The target was a PqqD family protein from Actinomycetes.

Target sequence: MATRPDHDLTAQVRPDGYLELYSPRTGRRHRCGPRGTTMWLALQRSDWQPELAADEIAAHLGVDPHSIRCDIHAWLVHFREAGE

Starting nanobody (VHH), numbered sequentially along the chain: EVQLVESGGGVVQPGGSLRLSCAASGFTSSYLVMHWVRQAPGKGPEWVSSILIVLGPTLYADSVKGRFTISRDNSKNTLYLQMNSLRPEDTALYYCARTVGNGGFGTDEEPYFEYSSQGTLVTVSS

All structures and outcomes were computed rather than measured, with each design judged at its predicted interface.

## Mutant 1

In V33S+G101Y+E109F, the replaced V33 had rested on target G17 and P34, while G101 and E109 had grazed target P34 and Y18, respectively. The predicted verdict was an impaired binder, and the starting design remained the incumbent. No reliable pose emerged, so lost valine packing was only a possible cause.

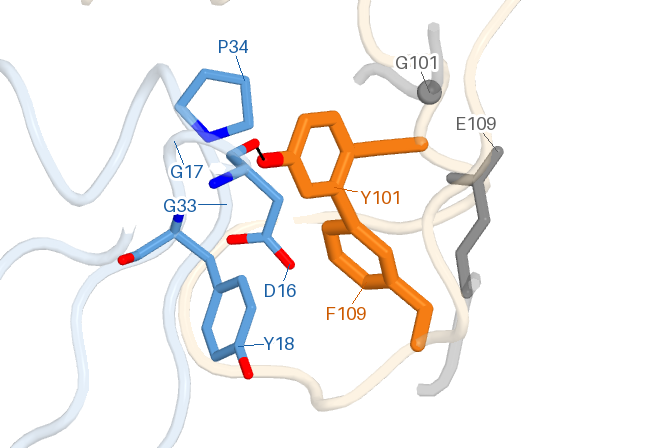
G101Y+E109F near target D16, Y18 and P34, with old side chains gray, new ones orange and target residues blue. These views use one predicted model apiece and draw its polar contacts as dashes; a bond that most other predictions lack is treated as absent in the text.

## Mutant 2

S30W+Y31Q+T99R replaced S30, which lay on target L61, Y31, which covered target R35, T38 and L61, and T99, which hydrogen-bonded to the target's D16 backbone. This was likely a poorer binder than the incumbent, according to the prediction. It could not be placed confidently, perhaps for want of the tyrosine ring.

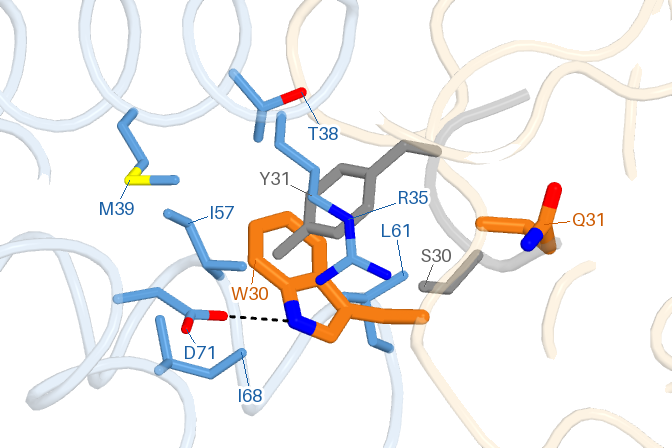
S30W+Y31Q near target R35, T38 and L61.

## Mutant 3

G104R+F105N altered a glycine skimming target R31, C32 and G33 and a phenylalanine set against target C32, W75, H78, F79 and A82. The mutant was predicted to bind about as strongly as the incumbent, which was retained. Both new residues brushed target R35, and N105 also grazed target A74 and W75. The ring therefore seemed dispensable, unless the arginine compensated.

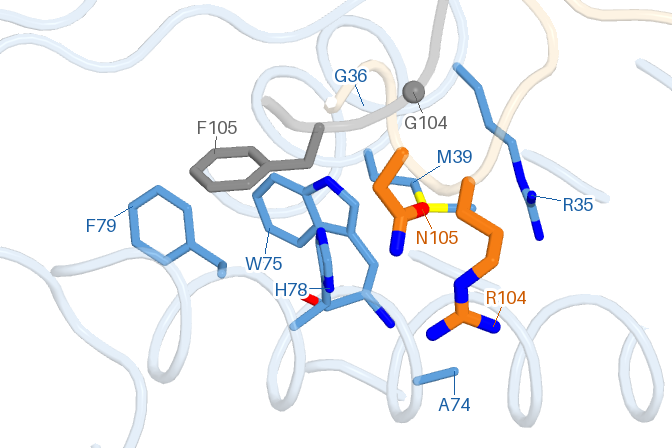
G104R+F105N near target R35, W75 and H78.

## Mutant 4

H35M replaced a histidine lying against target D16. Carrying it, the binder was predicted to bind better, and became the incumbent. M35 only skimmed target P15 and D16, but binder V33 gained packing on target D16 and binder F105 on target A74, while binder T99 lost its hydrogen bond. These contacts did not clearly explain the gain.

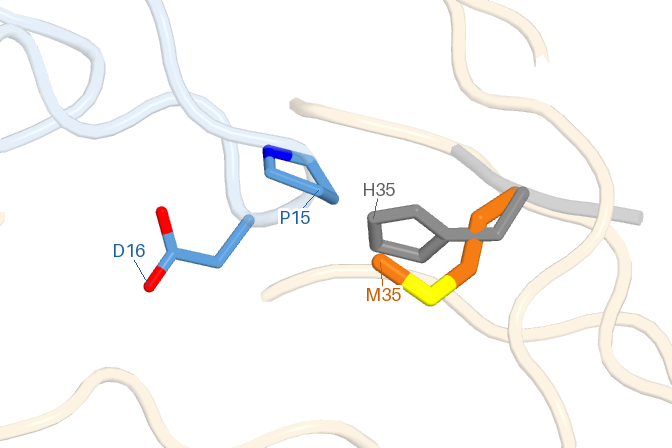
H35M beside target P15 and D16.

## Mutant 5

V33Q+V54S+L55Q changed V33, which met target D16 and P34, V54, which met target T38, H60 and L61, and L55, which met target A42, R45 and E56. With these substitutions in place, predicted engagement was far worse than by the incumbent. No dependable pose was found. Polar side chains, being costly to strip of water, probably suited these packed positions poorly.

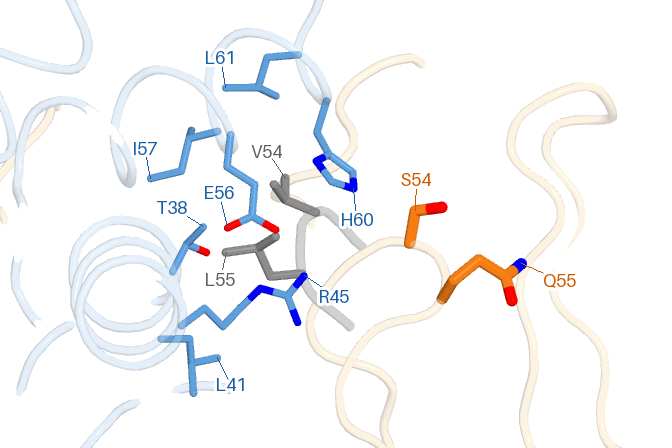
V54S+L55Q, laid onto the earlier design's pose, near target T38, R45, E56 and L61.

## Mutant 6

V33S+M35G+F113I shrank three side chains around target D16. Binder V33 and F113 had pressed on it, and M35 had grazed it. When the substitutions were introduced into the incumbent, predicted binding declined. The pose was uncertain, but the smaller residues may have left this target loop poorly supported.

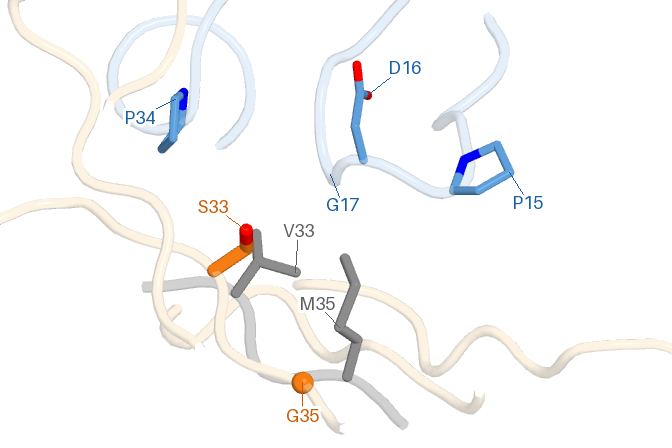
V33S+M35G near target P15, D16, G17 and P34.

## Mutant 7

Before L32V+T107V, L32 had no consistent target contact and T107 leaned on target Y18. The computed verdict was an improved binder, which became the incumbent. V32 grazed target P34, while V107 nestled against target H30, C32 and F79 and paired its backbone with target R31. Valine is nonpolar and favors extended backbones, which may have suited this strand, although neither substitution was tested alone.

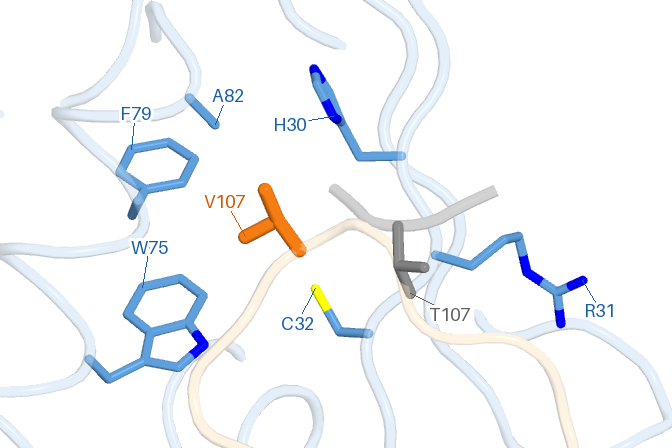
T107V near target H30, R31, C32 and F79, with the old binder laid onto the new pose.

## Mutant 8

P57Y+G103D+F105L replaced a proline on target V13, a glycine grazing target P34 and R35, and a phenylalanine spanning target R35, D71, A74, W75 and H78. Modelled as likely a better binder, it became the incumbent. Y57 reached target L41 as well as V13. D103 and L105 both lay against target R35, with D103 adding a hydrogen bond from its backbone. Broader packing by tyrosine or an acid beside arginine could have helped.

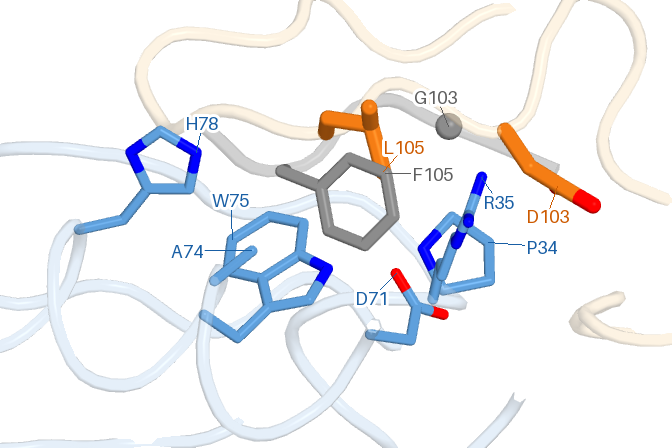
G103D+F105L near target P34, R35 and W75.

## Mutant 9

Y57R+L105F+E109L changed Y57, on target V13 and L41, L105, on target R35, and E109, which touched target G33 and paired backbones with target R31. The mutant was expected to bind less strongly than the incumbent. L109 kept only the backbone bond, and R57 only target L41. F105 spread onto target M39, D71, A74, W75 and H78, but this apparently did not offset the losses.

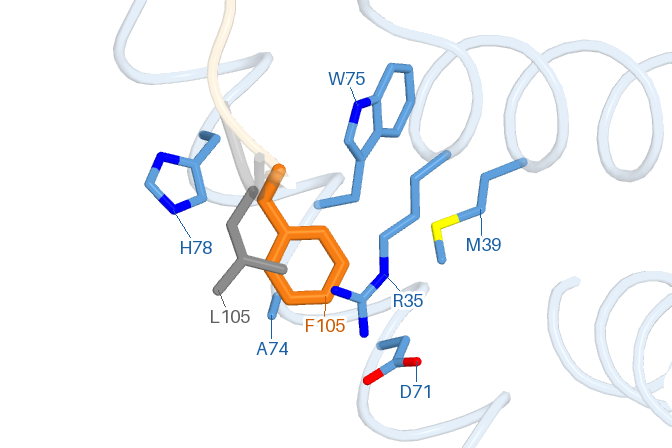
L105F near target R35, M39, W75 and H78.

## Mutant 10

T99V+L105M replaced residues resting on target P34 and R35, respectively. Carrying both, the binder was predicted to bind worse than the incumbent. V99 shifted to target D16, and M105 to target M39, D71, A74 and W75. Wider contact from position 105 again came without a net gain, and losing the threonine hydroxyl near an aspartate may have been costly.

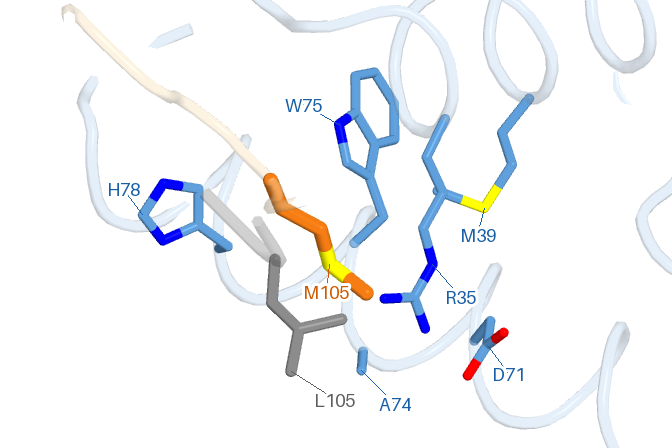
L105M near target M39, D71, A74 and W75.

## Mutant 11

Y57L+E109Y+E110L exchanged the tyrosine on target V13 and L41, the glutamate at target R31 and G33, and a glutamate brushing target Y18. With these in place, modelled engagement was far worse than by the incumbent. Most contacts survived, although those with target G33 and between binder K76 and target H60 disappeared. That hardly explained so large a drop, but removing two acids near target R31 may have contributed.

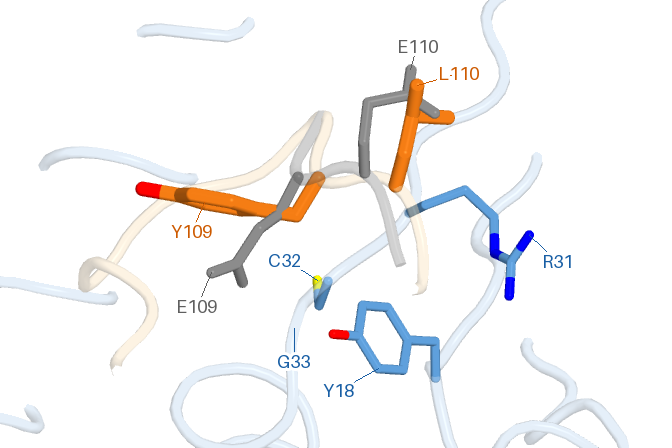
E109Y+E110L near target Y18, R31 and G33.

## Mutant 12

N102D altered a residue with no lasting target contact. When it was introduced, predicted binding held about steady, and the incumbent stayed. D102 formed a salt bridge with target R35, but binder L105 lost that arginine and binder P111 lost target Y18, possibly cancelling the benefit.

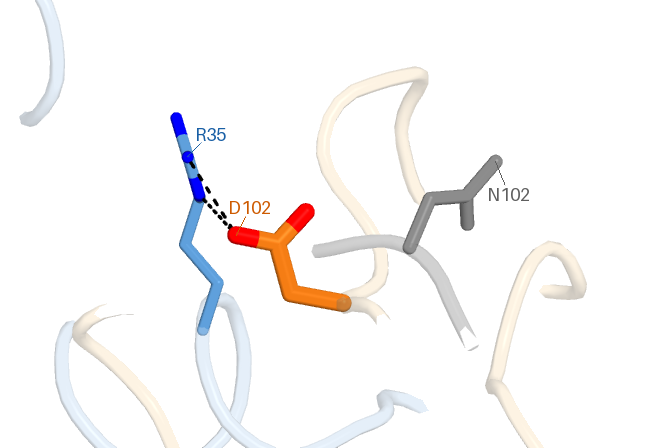
N102D beside target R35.

## Mutant 13

Y31Q+D103E+E109Q replaced a tyrosine spread across target P34, R35, T38, M39, I57 and L61, along with the acids at target R35 and R31. The predicted verdict was a severely impaired binder relative to the incumbent. Q31 held no stable contact, E103 merely skimmed target G33 and R35, and the Q109 backbone bonded to target Y18 instead. Losing the aromatic packing was a plausible cause, consistent with mutant 2.

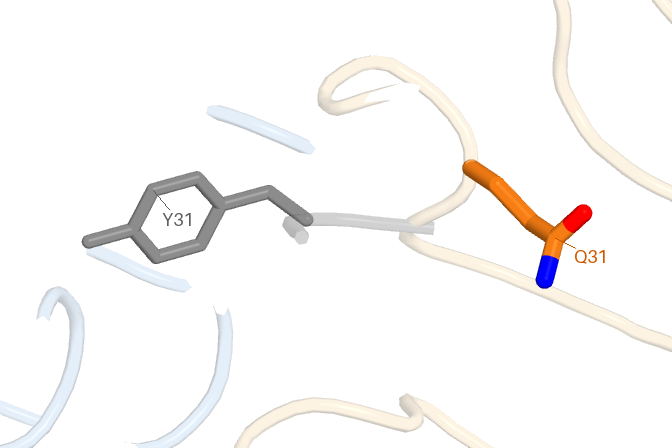
Y31Q, with the old binder laid onto the new pose and no target residue close enough to draw.

## Mutant 14

M35H+G56D+G106F changed two residues lacking persistent contacts and G106, which grazed target W75 and H78. The prediction made this likely a better binder, and it became the incumbent. F106 settled among target L21, H30, C32, W75 and H78, while D56 brushed target H60. H35 returned to target D16, whose backbone again bonded to binder T99. Filling a largely nonpolar pocket was the likeliest explanation, though the phenylalanine was not tested alone.

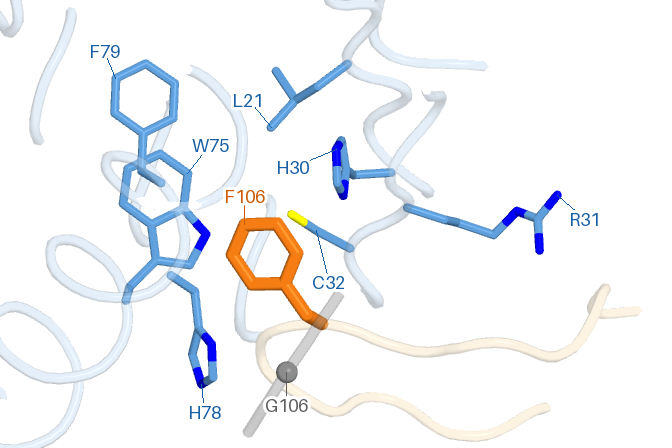
G106F among target L21, H30, C32, W75 and H78.

## Mutant 15

N102D was tried again, now that the N102 backbone bonded to target Y18. The mutant was computed to bind about as strongly as the incumbent and was not kept. D102 preserved that bond, which presumably did not depend on the side chain.

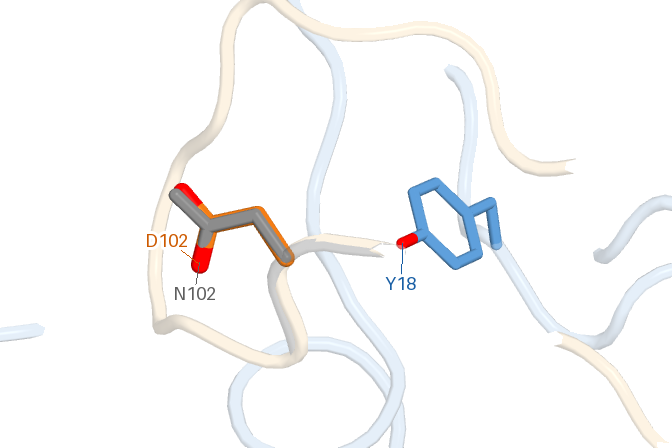
N102D beside target Y18.

## Mutant 16

V33Y+T99D+D103Q changed V33, on target G17 and P34, T99, on target D16 and Y18, and D103, on target P34 and R35. Carrying these, the binder was predicted to bind worse than the incumbent. Y33, D99 and Q103 hydrogen-bonded to target G17, Y18 and R35, respectively. However, binder H35 and residue 99 lost target D16, and binder S50 lost target P15. Added bulk and an acid near D16 may have unseated this target loop.

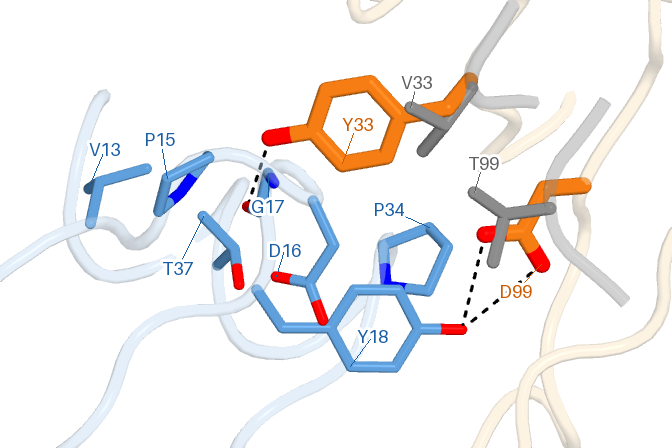
V33Y+T99D near target P15, D16, G17, Y18 and P34.

## The resulting design

Mutant 14 was the best overall and was predicted to bind far better than the starting design. It carried L32V+G56D+P57Y+G103D+F105L+G106F+T107V, with position 35 back to histidine.

Final sequence: EVQLVESGGGVVQPGGSLRLSCAASGFTSSYVVMHWVRQAPGKGPEWVSSILIVLDYTLYADSVKGRFTISRDNSKNTLYLQMNSLRPEDTALYYCARTVGNDGLFVDEEPYFEYSSQGTLVTVSS

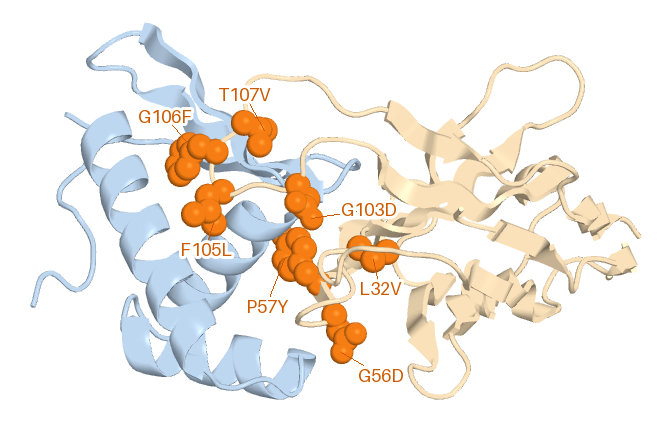
The whole final complex, with the target pale blue, the binder pale orange and side chains differing from the start as orange spheres.

The predictions favored nonpolar packing in two regions, although most substitutions came in groups and individual roles remained inferences. Aromatic Y31 and Y57 and aliphatic V54 and L55 of the binder covered the target helices around T38, L41 and L61. Aromatic F106 and compact V107 of the binder sat around target C32, with the ring reaching target W75, while their loop made backbone hydrogen bonds to target R31, G33, R35 and G36.

They also favored modest side chains around target P15 to Y18, held by binder V33, H35 and the hydroxyl-bearing S50 and T99. Acids were favored at binder positions 103, 109 and 110, with E110 ultimately forming salt bridges to target R14 and R31.

The predictions argued against polar replacements at binder positions 31, 33, 54 and 55, and every mutant that altered binder V33, T99 or E109 fared worse. Neither an acid at binder position 102 nor a side chain longer or bulkier than leucine at 105 brought an evident predicted benefit.